A phenylalanine on a strand of bacterial quinolinate synthase lies beside a helical isoleucine and valine, forming a hydrophobic patch that an 88-residue helical minibinder covers. All structures and outcomes here come from computational prediction, and none has been tested experimentally.

Target sequence: MTAKDLYHRLRNIRVGGSVCQYSLKKCEELIPVVNEILRLKAEKNAVILVHSYVTPEIVYGVADFVGDSYKLSKDAINTSAKVIVFVAVRFMGETAKILNPDKEVLVPAREQGCTLADCVTAADVRRMREKYPDHTFVCYVNTTAEVKAECDVCVTSANVYKIVEAIPNDKIYFLPDKFMGINLVNEMSRRGIDKTIHFWSGSCYVHEEYTREQIFKIRSEYPEAKIISHPECNADVVANSDFVGGTEQMLDYMRKSPARQFLMLTECGLSSRLQSEFPDKELVGSCTLCKYMKSNALEDIRRVLTSPRPAERVEIAEGVRVRAQKSLEAMFRYAQGEVPAVVRACE

Starting binder: MSRKERLREELRELVEKRGFLSDFKDITKEELRELAYEFVRNSKSIEEGYIIHGKVYMIIMYVLEEDDQDEVIKFMKELNRIIREKFK

The predicted pose of the binder on its target:
Amino acid sequence: MTAKDLYHRLRNIRVGGSVCQYSLKKCEELIPVVNEILRLKAEKNAVILVHSYVTPEIVYGVADFVGDSYKLSKDAINTSAKVIVFVAVRFMGETAKILNPDKEVLVPAREQGCTLADCVTAADVRRMREKYPDHTFVCYVNTTAEVKAECDVCVTSANVYKIVEAIPNDKIYFLPDKFMGINLVNEMSRRGIDKTIHFWSGSCYVHEEYTREQIFKIRSEYPEAKIISHPECNADVVANSDFVGGTEQMLDYMRKSPARQFLMLTECGLSSRLQSEFPDKELVGSCTLCKYMKSNALEDIRRVLTSPRPAERVEIAEGVRVRAQKSLEAMFRYAQGEVPAVVRACE
Amino acid sequence: MSRKERLREELRELVEKRGFLSDFKDITKEELRELAYEFVRNSKSIEEGYIIHGKVYMIIMYVLEEDDQDEVIKFMKELNRIIREKFK
Repeated sequence: MTAKDLYHRLRNIRVGGSVCQYSLKKCEELIPVVNEILRLKAEKNAVILVHSYVTPEIVYGVADFVGDSYKLSKDAINTSAKVIVFVAVRFMGETAKILNPDKEVLVPAREQGCTLADCVTAADVRRMREKYPDHTFVCYVNTTAEVKAECDVCVTSANVYKIVEAIPNDKIYFLPDKFMGINLVNEMSRRGIDKTIHFWSGSCYVHEEYTREQIFKIRSEYPEAKIISHPECNADVVANSDFVGGTEQMLDYMRKSPARQFLMLTECGLSSRLQSEFPDKELVGSCTLCKYMKSNALEDIRRVLTSPRPAERVEIAEGVRVRAQKSLEAMFRYAQGEVPAVVRACE
Repeated sequence: MSRKERLREELRELVEKRGFLSDFKDITKEELRELAYEFVRNSKSIEEGYIIHGKVYMIIMYVLEEDDQDEVIKFMKELNRIIREKFK
């Protein structure tokens, strides 16, 4: 790849309206490390999976697959590569390792935690199972392998409503995010589905930063704009959104919508992707940043492909892995997804 | 405008996606329950009924911050029963 090729990919990217710009000179500075990563990727038989919230030079320079947790879990299953470099946060790399026990999974993030994943422990889940022994425990994929191992079914923002509806048990305990839990209750009510849903009180800082005043100001400045938000956003945001869903559902909504202006209440990295994919649509308003996703750098990707640190390798005790795998496989079955081809091939 | 009339208007605005949960910061549990039954019983469709149900739930959880999830679930199921019976 030349610096001009990289510049062509990055030149129109704006974060929060115009925050991030990539000059040809900046791309000239980046291209040596980009090309080394591309060479090492081929040499190591590696695939690079990148979350949408990661910085644009990684997304457009070196990524093989870009998306949210669910999409990347499917991409991880379907790859023939020997090495998976998961450029996101640790829990997502853990999901890839759970589903690909034969592959090396590397997580280059300097800050590998996630606020949601840090809100609940396996001990917390066991304690709640004692309180609610007749409930089916549903965990969002933003949880550790140990938490998944104690739960019955994993979900993502994209499939949570479908899966909860499909679960035979009418008693559900949801974790780790209270906003997503509250929104789940509201949506089941809207669909006329009568389930008892308890939930954990954790939350995500990235989505909590939008206030009522910010929403009102945007509504008054852009009365025709469609407000699109993530289920982890606070109640005032969700209550006033035109669409609520995960990253890929937001993209699909925008693709199908006749509207030209959108307020995206999500991380600025997604805004960059949307500017590239929907040049005829205008993104209005402000954005916020997830520090964990932003801690990923091109240099860290290069390093893990050559000399990964022990902490950058994803290792999961086999007993935990097997139990966590059951909750992920339940996700695919309830979402009417196929058993992963990689898992079948390894059998 | 009376307090009850103000709260009724604020709930109407919230149901119609023009309101905010913060407009209910002084509501009592008893006031909310009374308004919830009123709105559900006067709803024009099952869809509106379920929208009202969801907005009431958000007020309970975000504004009243009710910790007793079992009591909240009982109340919300009662509202669902009324909605289903009205539009069966």

The patch comprises target Phe199, Ile182 and Val185. Each mutant edits the binder and is compared with the reference, the best design up to that point, initially the starting binder.

The edit p.Gln69Met is predicted to destabilize the complex. In binder helix 4, Gln69 rests against target His198 and hydrogen bonds to the Phe199 backbone. Methionine lacks the amide, which may explain why the mutant has no reliable pose.

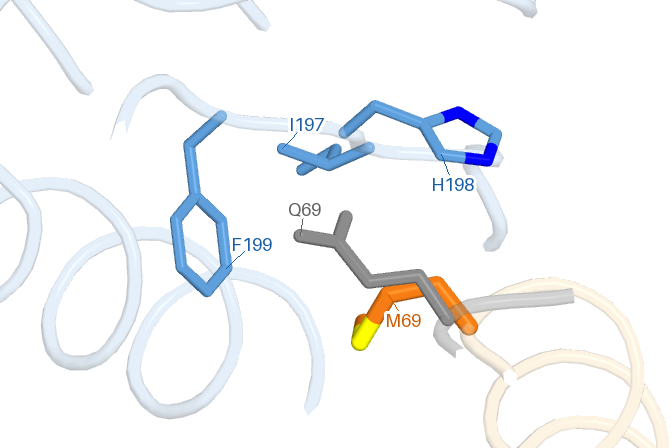
The p.Gln69Met site with target Ile197, His198 and Phe199; the old side chain is gray, the new one orange and target residues blue. Dashes in these pictures mark polar contacts in a single prediction; some don't hold up in repeat predictions, and the text doesn't count them.

With p.Asp70Leu, predicted binding is reduced. Asp70, also in helix 4, hydrogen bonds to target His198. Leucine cannot make this bond, a plausible reason that the binder is no longer placed with confidence.

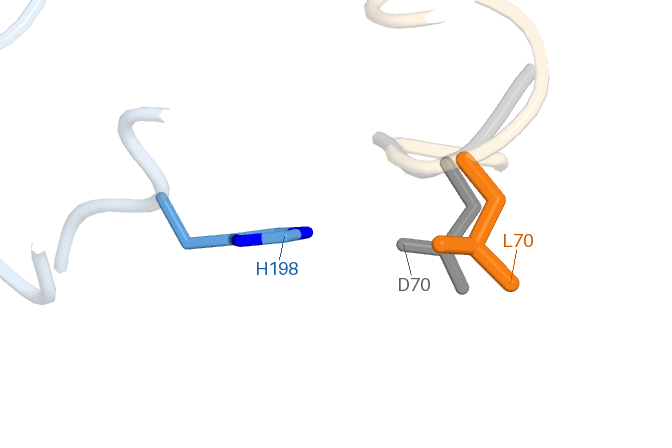
The p.Asp70Leu mutant laid onto the reference pose, with target His198.

The p.Val72Ala mutant is predicted to bind better and becomes the reference. Neither side chain at this helix 4 position touches the target consistently, so the contacts do not explain the gain.

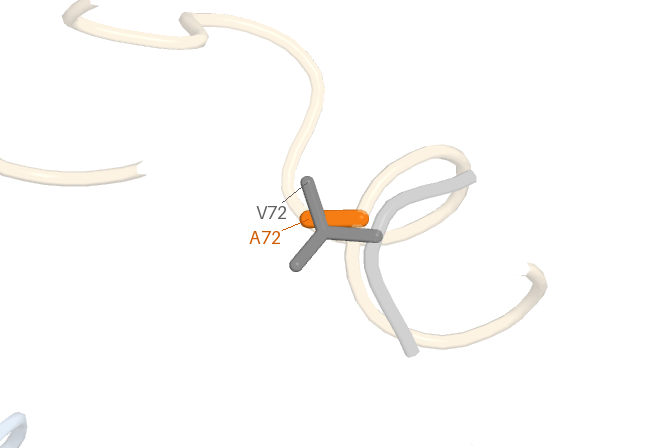
The p.Val72Ala site, with no target residue close enough to draw.

For p.Asn80Asp, the prediction is weaker binding. Asn80 in helix 4 hydrogen bonds to target Asp194, whereas the mutant has no dependable pose. Replacing the amide with a carboxylate probably turns a hydrogen bond into repulsion between like charges.

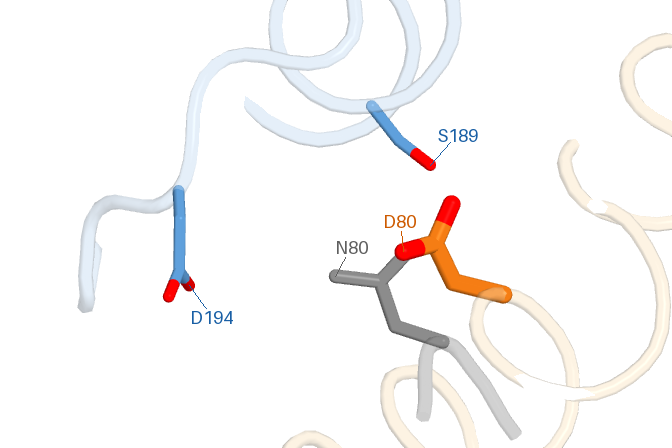
The p.Asn80Asp site with target Ser189 and Asp194.

The edit p.Tyr50Phe leaves predicted binding essentially unchanged and is not retained. In helix 3, Tyr50 lies against target Ser189, Arg190 and Gly192, and its backbone hydrogen bonds to Ser189. Phenylalanine keeps only the packing against Ser189 and Arg190, while binder His53 stops packing against Ser189. The hydroxyl appears dispensable.

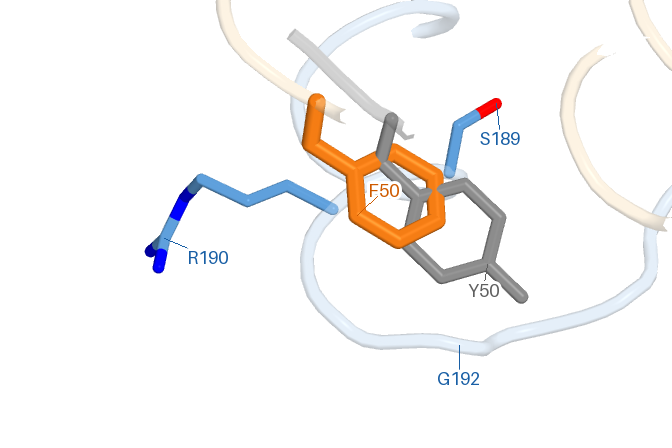
The p.Tyr50Phe site with target Ser189, Arg190 and Gly192.

Introducing p.Lys77Leu is predicted to destabilize the complex severely. From helix 4, Lys77 forms a salt bridge with target Asp194 and a hydrogen bond with Thr196. Leucine can supply neither, which likely accounts for the lack of a credible pose.

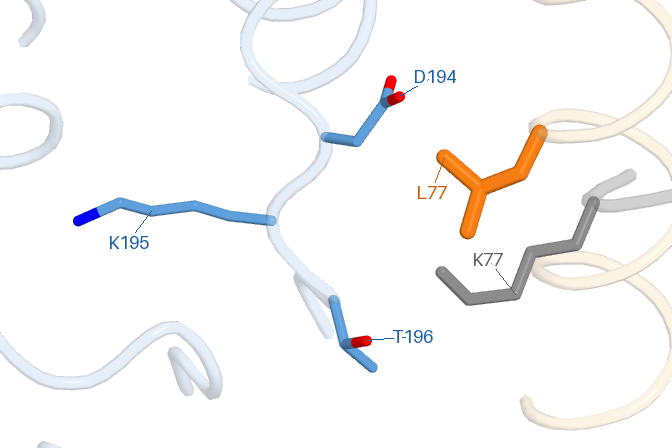
The p.Lys77Leu site with target Asp194, Lys195 and Thr196.

The p.Asp70Glu mutant is predicted to bind worse. Glutamate preserves the hydrogen bond to target His198, but binder Tyr50 loses target Gly192 and binder His53 loses Ser189. The longer side chain may hold its bond at the expense of the fit along helix 3.

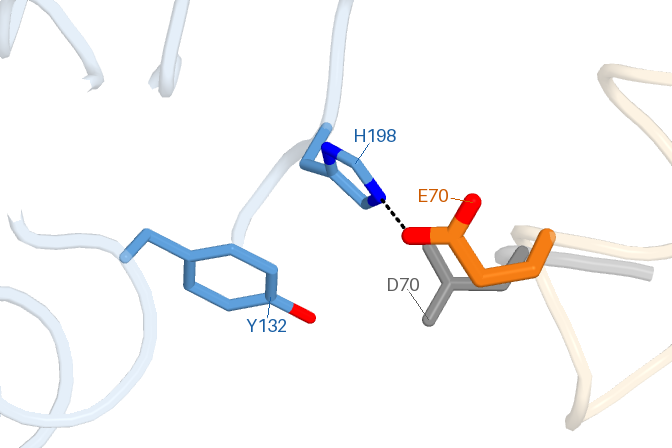
The p.Asp70Glu site with target Tyr132 and His198.

Predicted binding also falls with p.Met58Ile. Met58 in helix 3 packs against target Asn186, while isoleucine meets Ile182 instead. Although the new partner is hydrophobic, a shorter, β-branched side chain may fit this space less well than flexible methionine.

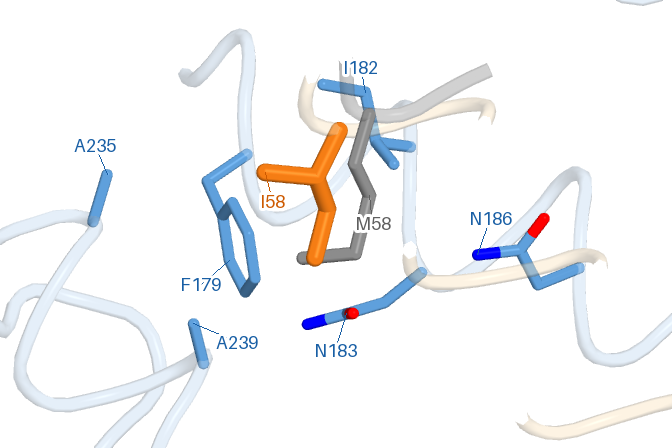
The p.Met58Ile site with target Phe179, Ile182, Asn183, Asn186, Ala235 and Ala239.

The edit p.Arg84Gln is predicted to stabilize the complex, and the reference now carries it alongside p.Val72Ala. Arg84, late in helix 4, forms a salt bridge with target Asp194 and hydrogen bonds to the Gly192 backbone. Glutamine makes no lasting contact in this mutant. The contacts do not account for the improvement, but this salt bridge seems expendable.

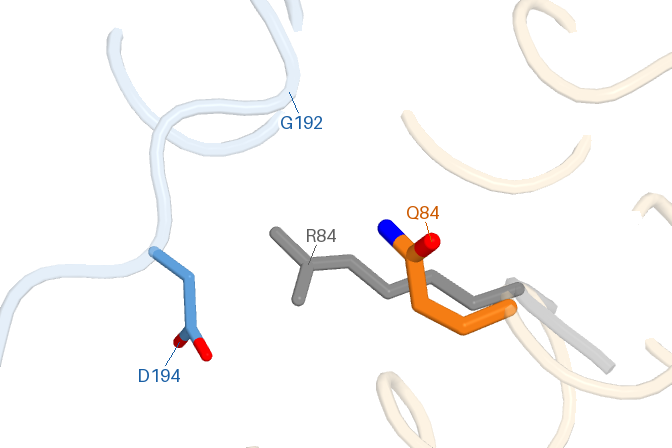
The p.Arg84Gln site with target Gly192 and Asp194.

With p.Gln69Arg, predicted binding is sharply reduced. The reference glutamine packs against target His198 and Phe199 and bonds to the Phe199 backbone, while the mutant cannot be positioned reliably. Arginine can donate hydrogen bonds but is longer and charged. Together with the methionine result, this suggests that the position needs a neutral amide of glutamine's reach.

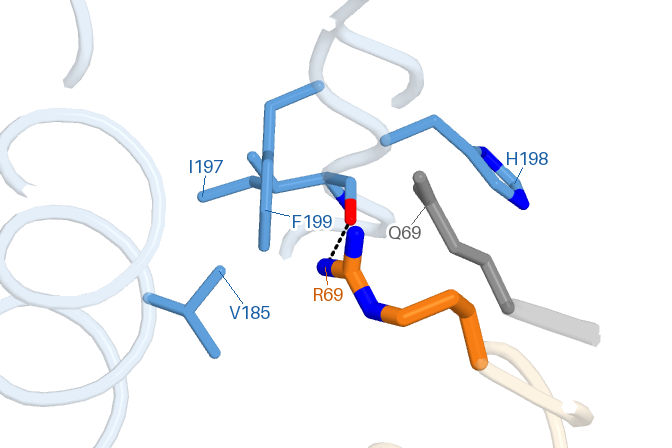
The p.Gln69Arg site with target Val185, Ile197, His198 and Phe199.

The p.Arg18Lys mutant is predicted to bind worse. Arg18, in a binder loop, has no persistent target contact, and lysine only grazes target Phe216, Arg219 and Asn240. Binder Lys55 gains a hydrogen bond to the target Ala239 backbone, and binder Met58 gains packing against the same residue. These added contacts leave the decline unexplained.

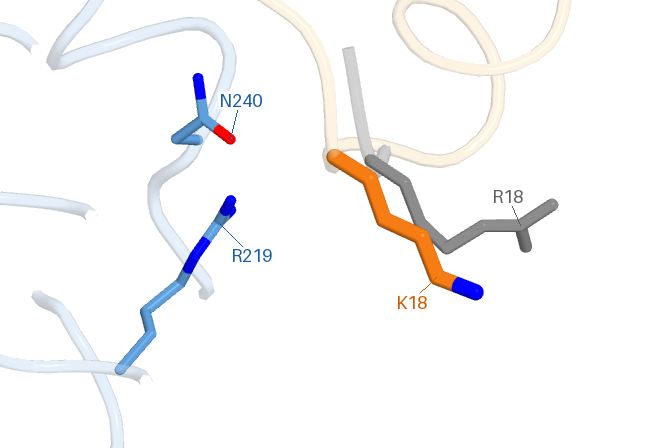
The p.Arg18Lys site with target Arg219 and Asn240.

Predicted binding is improved by p.Gly54Leu, which joins the reference. Gly54 in helix 3 only brushes target Asn186 and Ser189, whereas leucine packs against Ile182 and Asn186, and the pose shifts. Binder Tyr50 gains hydrogen bonds to Asn186 and the Ser189 backbone but leaves Gly192, and binder His53 trades Ser189 for Val185. Leucine probably fills a gap beside the hydrophobic patch and favors helix more than glycine does.

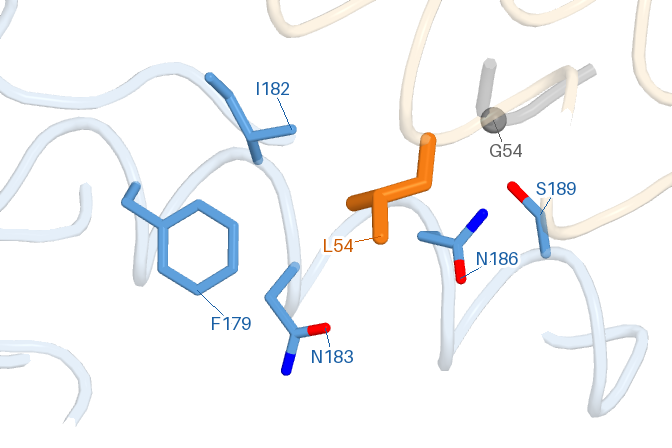
The p.Gly54Leu site with target Phe179, Ile182, Asn183, Asn186 and Ser189.

A large destabilization is predicted for p.His53Arg. In the shifted pose, His53 of helix 3 sits against target Val185 and Asn186 and hydrogen bonds to the latter. The mutant has no well-supported pose, perhaps because a long, charged side chain cannot occupy the space of a compact ring.

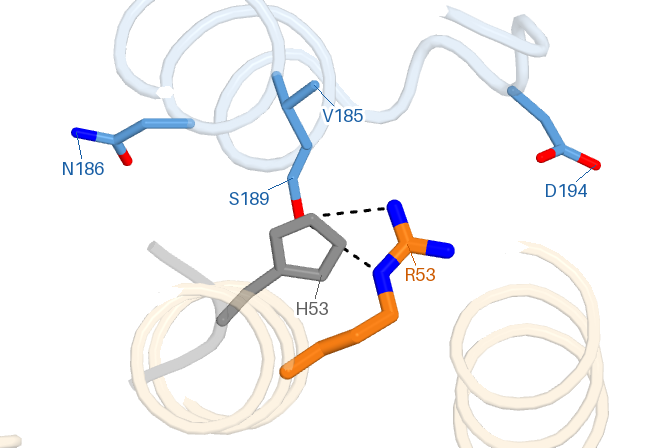
The p.His53Arg site with target Val185, Asn186, Ser189 and Asp194.

The p.Lys77Asn mutant is predicted to bind much worse. Lysine again pairs with target Asp194 and Thr196, and asparagine, like leucine, yields no reliable pose. Polarity alone appears insufficient, and the position probably needs lysine's charge, its reach or both.

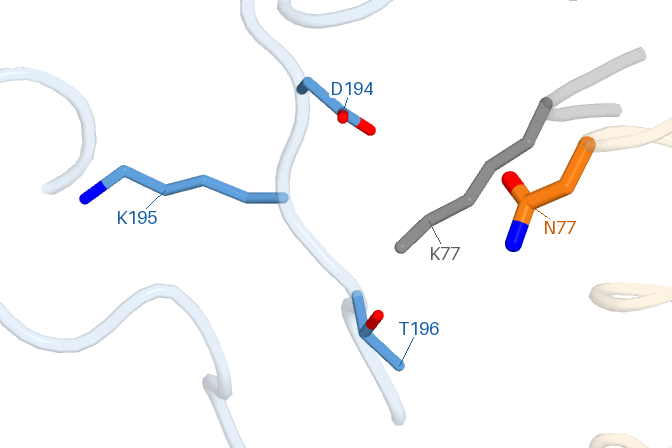
The p.Lys77Asn site with target Asp194, Lys195 and Thr196.

The best design combines p.Gly54Leu, p.Val72Ala and p.Arg84Gln. It is predicted to bind far better than the starting binder, with a confidently modelled interface in which Gln84 now hydrogen bonds to the target Ser189 backbone.

Final binder: MSRKERLREELRELVEKRGFLSDFKDITKEELRELAYEFVRNSKSIEEGYIIHLKVYMIIMYVLEEDDQDEAIKFMKELNRIIQEKFK

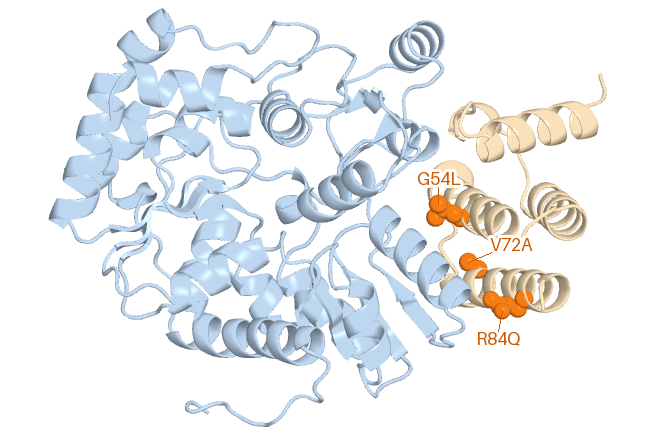
The final complex, with the target pale blue, the binder pale orange and side chains that differ from the start shown as orange spheres.

For this target, the predictions favor hydrophobic and aromatic side chains over Phe179, Ile182, Val185 and Phe199, supplied by binder Leu54, Tyr57, Met58, Met61 and Tyr62. Beside them, binder His53 fits against target Asn186, and either tyrosine or phenylalanine serves at binder position 50. A binder loop adds salt bridges, from Lys17 to target Asp242 and from Asp23 to target Arg212, although neither was tested by an edit.

Along the target strand and the loop before it, the predictions favor closely matched polar partners: binder Gln69 for the Phe199 backbone, Asp70 for His198, and Lys77 for Asp194 and Thr196. They argue against making these positions hydrophobic or changing their reach, and against an acid at binder position 80, arginine at 53, isoleucine at 58 or lysine at 18. Alanine is preferred to valine at 72 and glutamine to arginine at 84, for reasons the contacts leave open.